Redesigning a minibinder for a sesame disease resistance protein

The starting design is a 74-residue minibinder that lays its first helix across the strands of a disease resistance protein from Sesamum and pairs its second strand with the target's edge. This sequence may represent just one domain of the target. All structures and binding effects here are computed, and none is measured.

Target: MPQLRHLTVAGRAVLPDPIVTQDSIVMQNLQTLSNIRNFRCTMDIIKRVPNLKKLRICYFGEDRSAEWSYYCLHNVVRLPKLETLFLEVEDFLSLKNITFPTSLKKLTLMYCSIPWEEITVIGSLPNLEVLKLHYNAVKGPEWSQVEGQFLRLKVLGIWKSDLVRLESRKYALS

Starting binder: MDEEEFRELLDEYFELEDELDDYGVVVNVSEDDESFRIVVPDDGRREVFFKKGASLEEILAAAREALEKVKAAQ

Modelled complex:
């Protein structure tokens, strides 16, 4: 499948066998992996998709590991051209479990229940232009946004959230 | 509408939304008080507006049409 550019899996299924079992094959043209369930970000897989630009993954189901280390989310930073990431997590995700690449331009989070205190990890991303937070992706009634973050953000979408108050903090001048 | 059918519609909407973002088109969803939308000052982005109470099917139809129009203009 070296000519494959885009892979979207209906029904949120696991990766097809040729991708998982043919470790000698590098998919140089693959740009999109979408709607993949319980994806393990092992270096063996990462090396086979060196030009990946879009990744959409969901973590759910009885076959999901209880340990986030099993999914190797710290390796997401090793995708050097990744521009768009969509993460769906039907329970709690701490951003300590994932390292985002600086190439990232768009991030969508769904369900994750991330506390607002962790949002500064995302706010420090230098190229982020679009942030979408769906179904309490970040949870809590108040967000005190720190000035100097989200410097290139152009679109903020928050849908189905318990957020009721958004404030910006300014640095005091003395 | 059952849970699986609703989920399939959501998955399609998120794929359309992602493509529209690539063309600088923002879908403005105004369904209820549980949603916020903040668009940073204009850099050439277009918005698609919906009436309150629009169904997911109506939003999908509008998103599909917007995507076809913007692709045809390329």
């Amino acid at each position: 499948m070296p000519q494959l550019r885009h892979l979207t899996v209906a029904g949120r299924a696991v990766l097809p066998d040729p991708i998982v079992t043919q470790d000698s094959i590098v998919m140089q043209n693959l740009q999109t992996l979408s709607n993949i369930r319980n994806f393990r970000c092992t270096m063996d897989i990462i090396k086979r998709v060196p030009n990946l630009k879009k990744l959409r993954i969901c973590y759910f189901g009885e076959d999901r590991s209880a340990e986030w280390s099993y999914y190797c989310l710290h390796n997401v930073v090793r995708l050097p051209k990744l521009e768009t990431l969509f993460l769906e997590v039907e329970d709690f995700l701490s951003l300590k479990n994932i390292t985002f690449p600086t190439s990232l331009k768009k991030l969508t989070l769904m369900y994750c229940s991330i506390p607002w205190e962790e949002i500064t990890v995302i706010g420090s991303l230098p190229n982020l232009e679009v942030l979408k937070l769906h179904y309490n992706a970040v949870k809590g009634p108040e967000w005190s946004q720190v000035e100097g973050q989200f410097l290139r953000l152009k679109v903020l979408g928050i849908w189905k959230s318990d957020l009721v108050r958004l404030e910006s903090r300014k640095y005091a001048l003395s | 509408m059952d849970e699986e059918e609703f989920r399939e519609l959501l998955d399609e909407y998120f794929e359309l939304e992602d493509e529209l973002d690539d063309y600088g088109v923002v879908v403005n969803v105004s369904e209820d008080d549980e949603s916020f939308r903040i668009v940073v000052p204009d850099d050439g982005r277009r918005e698609v507006f919906f009436k309150k109470g629009a169904s997911l099917e109506e939003i999908l139809a509008a998103a599909r049409e917007a995507l076809e129009k913007v692709k045809a203009a390329q």

The helix sets nonpolar side chains against target Phe86, Met110 and Trp159, while its acidic residues meet target Lys54, Arg56, Lys106 and Lys132. The strand makes backbone hydrogen bonds with target Leu156 and Ile158. Each mutant is built on and compared with the template, the best design so far.

1. Does swapping serine 35 to asparagine, where the binder's second strand rests on target Trp159, reduce affinity? No, predicted affinity seems steady. Asparagine finds no lasting partner, and binder Leu10 slips off target Tyr135. The serine contact apparently contributes little, and the template stays.

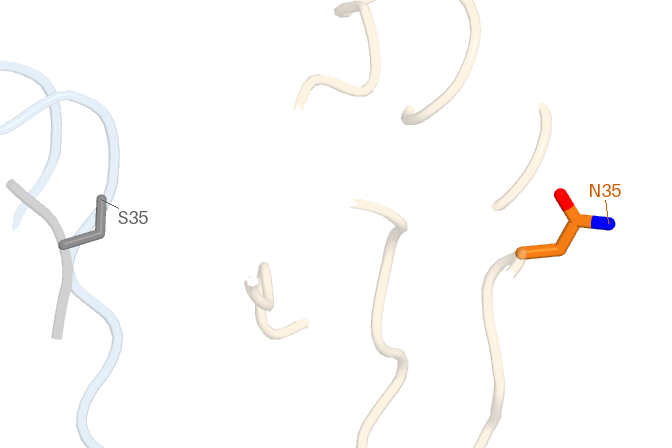
Serine 35 to asparagine, with the old binder overlaid on the new pose and no target residue near enough to draw; close-ups show old side chains gray, new ones orange and target residues blue. Throughout, dashed lines are the polar contacts of just the one model drawn; the text goes by what most predictions agree on, which may be fewer bonds.

2. Binder Glu34, in a loop, shares a backbone hydrogen bond with target Ser161. Is the glutamate 34 to serine mutant expected to keep, gain or lose binding? It is likely to keep it. Serine only grazes Ser161, and binder Leu10 again leaves target Tyr135. The loop bond seems dispensable, but the swap is not adopted.

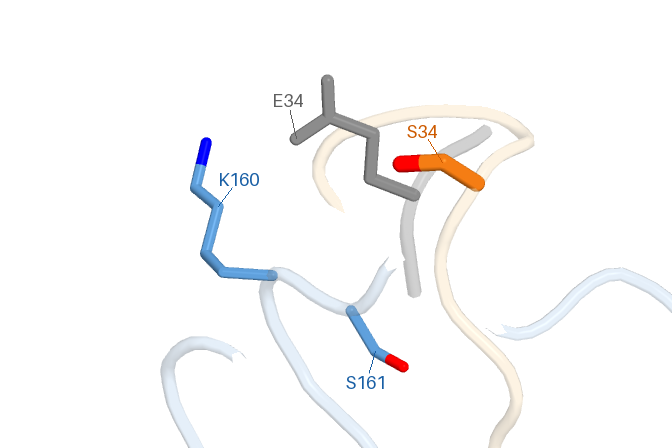
Glutamate 34 to serine, with target Lys160 and Ser161.

3. Phe14, on the binder's first helix, lies against target Phe86, Met110, His134 and Trp159. If we change phenylalanine 14 to leucine, do we lose affinity? No, the prediction is that affinity is kept. In a shifted pose, leucine touches target Arg56, Phe86 and Met110. Binder Leu10 reaches target Met110 and binder Glu17 hydrogen-bonds to target His134, perhaps offsetting the contacts lost with target Ile158 and Trp159. The template is unchanged.

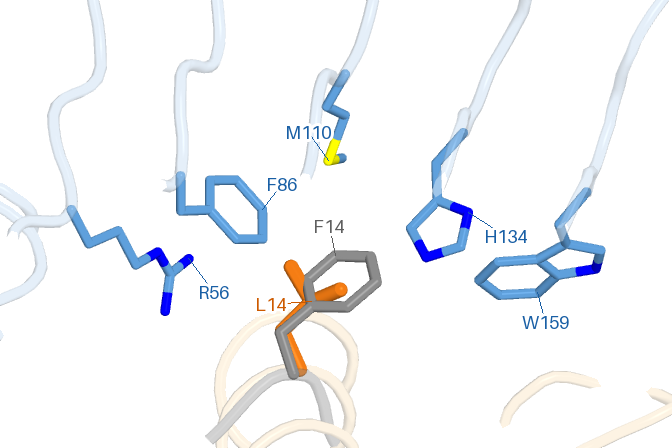
Phenylalanine 14 to leucine, with target Arg56, Phe86, Met110, His134 and Trp159.

4. The binder's helical Glu15 bonds to target Ser34 and Arg56, and its loop residue Asp43 forms a salt bridge with target Lys154. Do glutamate 15 to aspartate and aspartate 43 to glycine together leave binding unchanged? Yes, it is essentially unchanged in the model. The shorter aspartate scarcely reaches its partners, glycine makes no stable contact, and binder Arg45 loses its bridge to target Glu129. These links appear expendable, though neither swap is retained.

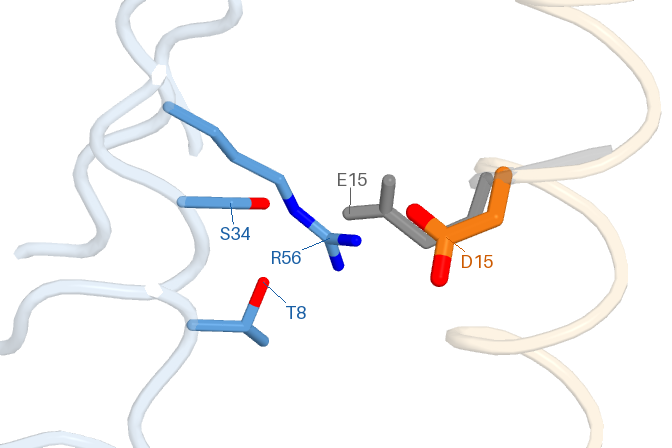
Glutamate 15 to aspartate, with target Thr8, Ser34 and Arg56.

5. Binder Asp22, on the first helix, pairs with target Lys54, and binder Arg45, in a loop, with target Glu129. What is the effect of aspartate 22 to asparagine plus arginine 45 to glutamate? Very unfavourable: predicted binding suffers badly, and the mutant is dropped. The binder cannot be placed reliably, so its contacts are unknown. Neutralising one charge and reversing another could remove attraction and add repulsion, but the two effects cannot be separated.

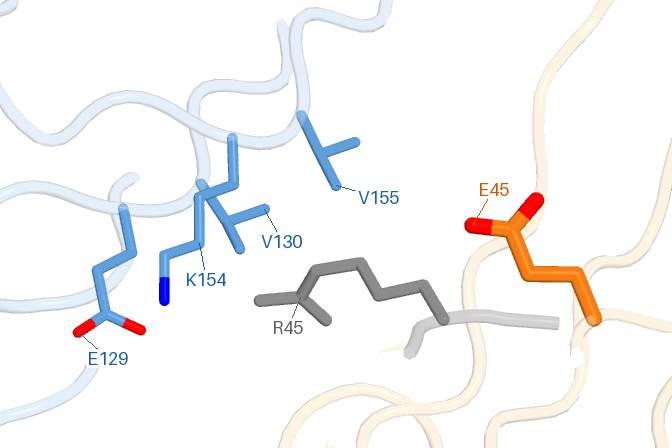
Arginine 45 to glutamate, overlaid on the template's pose, with target Glu129, Val130, Lys154 and Val155.

6. Binder Phe14 covers the patch around target Phe86 and Met110, while binder Phe36, on the second strand, nestles against target Ile158, Leu163 and Val164. Does phenylalanine 14 to leucine with phenylalanine 36 to tryptophan make a better binder? Yes, it is predicted to, and this becomes the template. Leucine holds Phe86 and Met110, tryptophan rests on Ile158, and the extra contacts of binder Leu10 and Glu17 return. Since leucine alone was neutral, the larger ring may be responsible, alone or in combination, although its contacts here do not show why.

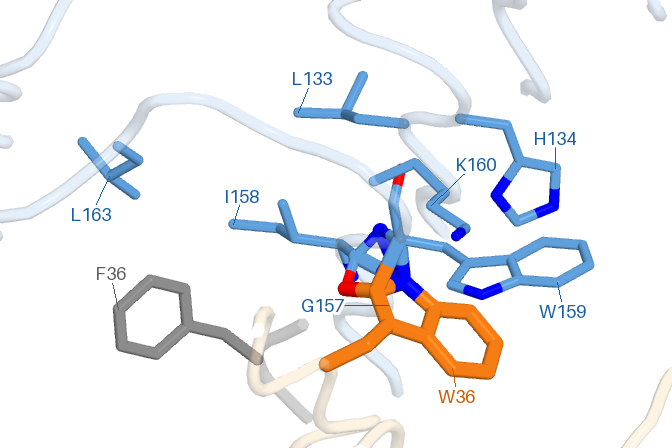
Phenylalanine 36 to tryptophan, with target Leu133, His134, Gly157, Ile158, Trp159, Lys160 and Leu163.

7. In this template, binder Val40, just beyond the second strand, only brushes target Lys154. Does valine 40 to asparagine reduce affinity? No, computed affinity seems to increase, and the swap is carried forward. Asparagine lies against Lys154 with a backbone hydrogen bond, and binder Ser35 settles on target Trp159. A polar residue that readily forms turns may suit the end of the strand pairing.

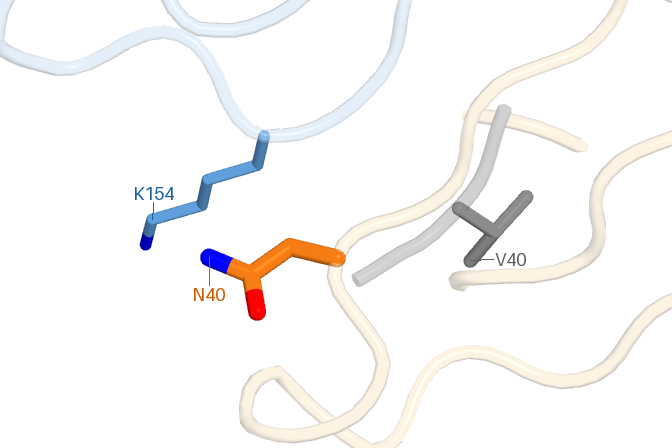
Valine 40 to asparagine, with target Lys154.

8. Binder loop residue Val29 now has no regular partner, while binder Glu34 bonds to the backbone of target Lys160 and Ser161 and forms a salt bridge with that lysine. Should valine 29 to glutamine with glutamate 34 to serine keep, gain or lose binding? The prediction is to keep it, so the template stands. Glutamine skims target Trp159, serine disengages, and binder Arg37 leaves target Gly157. Again the loop seems tolerant.

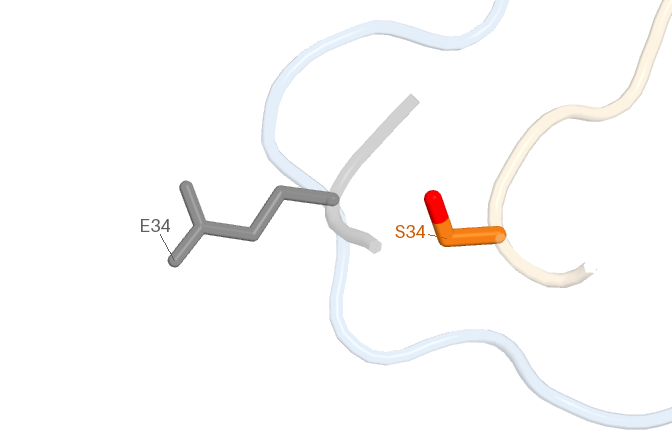
Glutamate 34 to serine, with the old binder overlaid on the new pose and no target residue within drawing range.

9. On the binder's helix, Tyr13 touches target Trp159 and Asp22 pairs with target Lys54. On its strand, Trp36 now contacts target Ile158, Leu163, Val164 and Leu166, and Arg37 meets target Gly157 and the Ile158 backbone. If we combine tyrosine 13 to isoleucine, aspartate 22 to glutamate, tryptophan 36 to tyrosine and arginine 37 to glutamate, do we lose affinity? Yes, predicted affinity falls steeply, and all are discarded. No trustworthy pose emerges. Disturbing helix and strand packing together may be too much, but no single swap can be blamed.

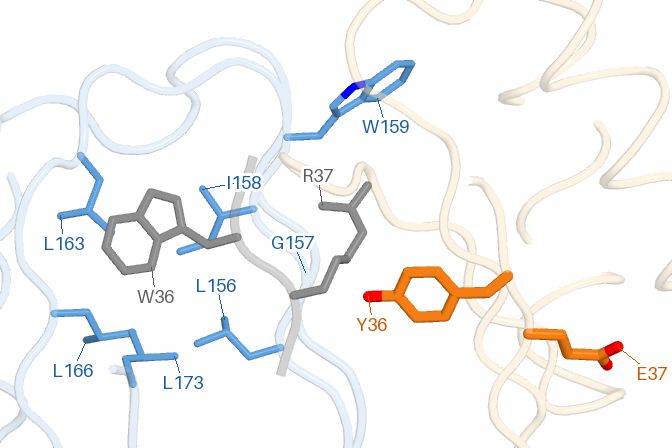
Tryptophan 36 to tyrosine and arginine 37 to glutamate, overlaid on the template's pose, with target Leu156, Gly157, Ile158, Trp159, Leu163, Leu166 and Leu173.

10. Does arginine 37 to valine, replacing the binder residue that meets target Gly157 and Ile158, leave binding unchanged? No, modelled binding goes up, giving a new template. Valine has only a glancing contact with target Leu156. Binder Val29 gains target Trp159, while binder Glu34 loses its bridge to target Lys160. The contacts explain little; valine's preference for strands may steady the paired segment.

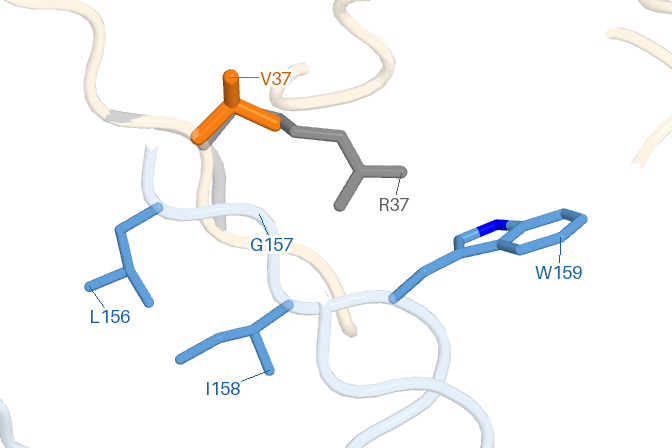
Arginine 37 to valine, with target Leu156, Gly157, Ile158 and Trp159.

11. Binder Phe6, on the first helix, hardly reaches target Tyr135; binder Glu34 holds target Lys160 and Ser161; binder Ser35 touches target Trp159; and binder Glu68, on the second helix, has no steady partner. What comes of phenylalanine 6 to tyrosine, glutamate 34 to serine, serine 35 to asparagine and glutamate 68 to alanine? The effect is favourable: predicted binding improves, and all enter the template. Tyrosine hydrogen-bonds to Tyr135, serine preserves the loop contacts, asparagine adds a bond to the Lys160 backbone, and alanine stays clear. Binder Trp36 also reaches target Arg165, though binder Val29 and Asp32 lose contacts. The new hydrogen bonds may help, but the credit belongs to the set, especially as the swaps at 34 and 35 were individually neutral in the starting design.

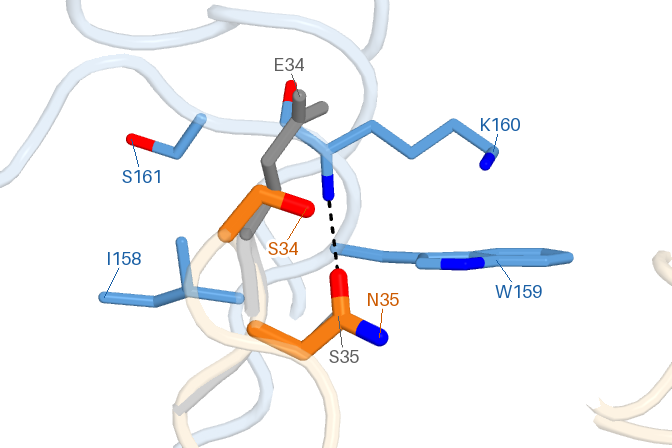
Glutamate 34 to serine and serine 35 to asparagine, with target Ile158, Trp159, Lys160 and Ser161.

12. Binder Trp36 lies against target Ile158 and the stretch from Leu163 to Leu166. Does tryptophan 36 to lysine make a better binder? No, a far worse one by prediction, so tryptophan stays. Lysine retains the hydrogen bonds to the Ile158 and Leu163 backbone but rests only on target Leu173, and binder Ser34 loses target Lys160. A slender, charged chain probably cannot replace a broad ring on this largely hydrophobic patch.

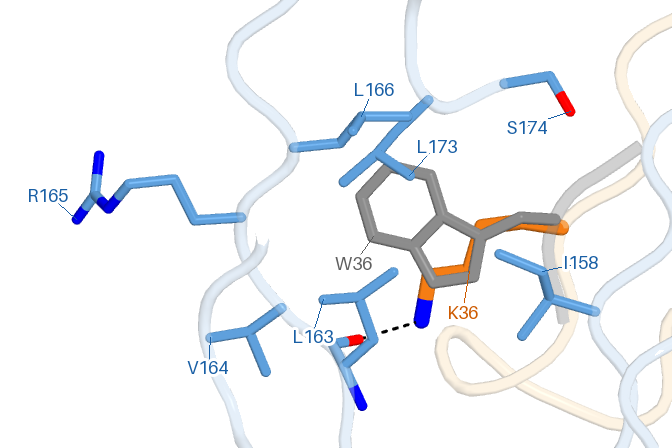
Tryptophan 36 to lysine, with target Ile158, Leu163, Val164, Arg165, Leu166, Leu173 and Ser174.

13. Along the binder's helix, Arg7 pairs with target Glu88 near target Arg12 and Arg56, Glu17 bonds to target Lys132 and His134, and Asp21 bridges target Lys106 and Lys132. Binder Asn35 meets target Trp159 and Lys160. Do arginine 7 to histidine, glutamate 17 to isoleucine, aspartate 21 to leucine and asparagine 35 to glutamine reduce affinity? Yes, computed affinity seems to drop sharply, and the template is kept. No dependable binding position is found. Facing lysines with greasy residues instead of acids is a plausible cause, though not an isolated one.

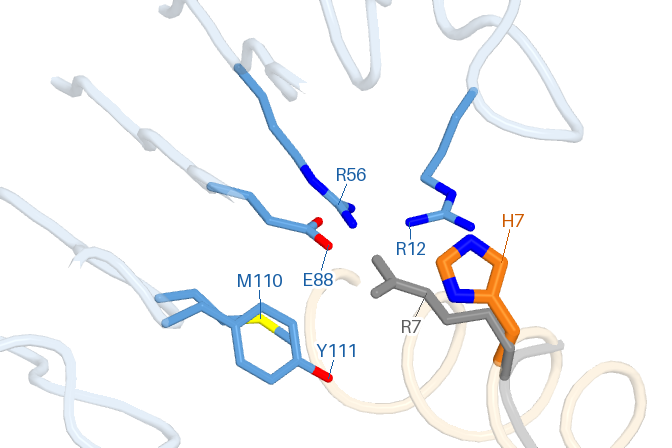
Arginine 7 to histidine, overlaid on the template's pose, with target Arg12, Arg56, Glu88, Met110 and Tyr111.

14. Binder Ile38, on the second strand, touches target Leu156 and hydrogen-bonds to its backbone. Is isoleucine 38 to leucine expected to keep, gain or lose binding? It is likely to keep it. Leucine preserves those interactions and also reaches target Tyr171. Either hydrophobic shape seems to fit, and isoleucine remains.

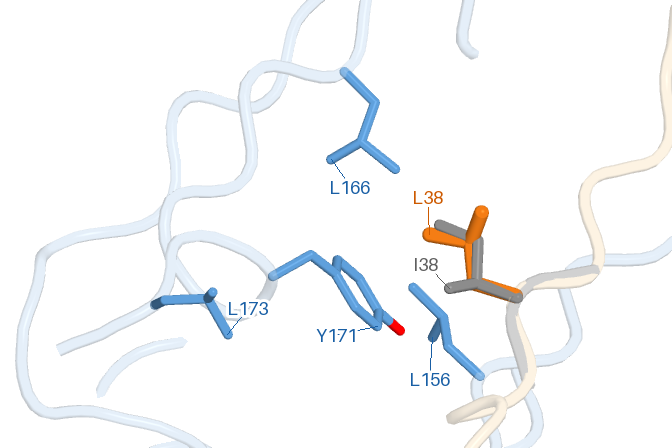
Isoleucine 38 to leucine, with target Leu156, Leu166, Tyr171 and Leu173.

15. Binder Leu10, on the first helix, sits among target Met110, Tyr135 and Trp159. If we change leucine 10 to lysine, do we lose affinity? Yes, predicted affinity falls a long way, and the swap is rejected. Lysine hydrogen-bonds to target Tyr111 but approaches the like-charged target Arg12. Binder Arg7 loses target Glu88, and binder Tyr13 leaves target Trp159. New salt bridges from binder Asp11 and Glu15 apparently cannot make up for the lost hydrophobic packing.

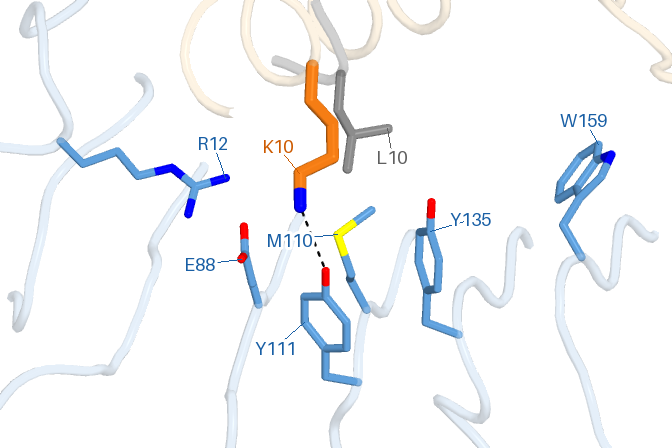
Leucine 10 to lysine, with target Arg12, Glu88, Met110, Tyr111, Tyr135 and Trp159.

The best design is mutant 11, with a confidently modelled interface and far better predicted binding than the start. It carries Tyr6, Leu14, Ser34, Asn35, Trp36, Val37, Asn40 and Ala68.

Best binder: MDEEEYRELLDEYLELEDELDDYGVVVNVSEDDSNWVIVNPDDGRREVFFKKGASLEEILAAAREALAKVKAAQ

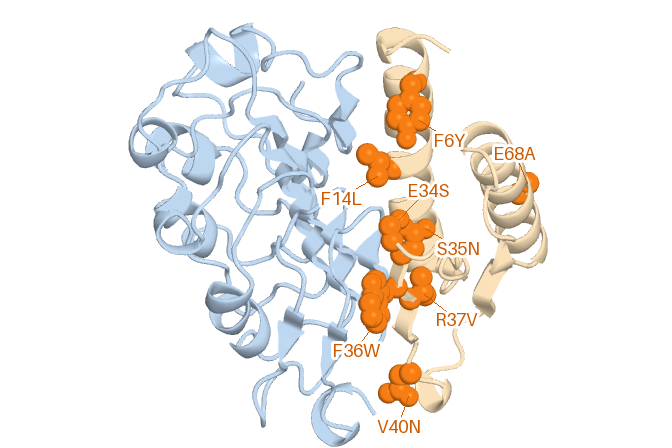
The whole final complex, with the target pale blue, the binder pale orange and side chains that differ from the start as orange spheres.

The predictions favor two hydrophobic anchors: binder Leu10 among target Met110, Tyr135 and Trp159, and a large aromatic at binder position 36 against target Ile158 and Leu163. Lysine is best avoided at both. Binder position 14 accepts leucine or phenylalanine, and 38 isoleucine or leucine. Along the paired strand and just past it, the models prefer valine at 37 and asparagine at 40, while position 34 is forgiving.

Evidence from combined swaps is less certain. It favors keeping binder acids at 17, 21 and 22 opposite the target's lysines, retaining binder Arg7 and Arg45 near target glutamates, and offering hydrogen bonds from binder Tyr6 and Asn35. The models tolerate losing some salt bridges, as at binder positions 15 and 43, but argue against stripping or reversing the other charges together.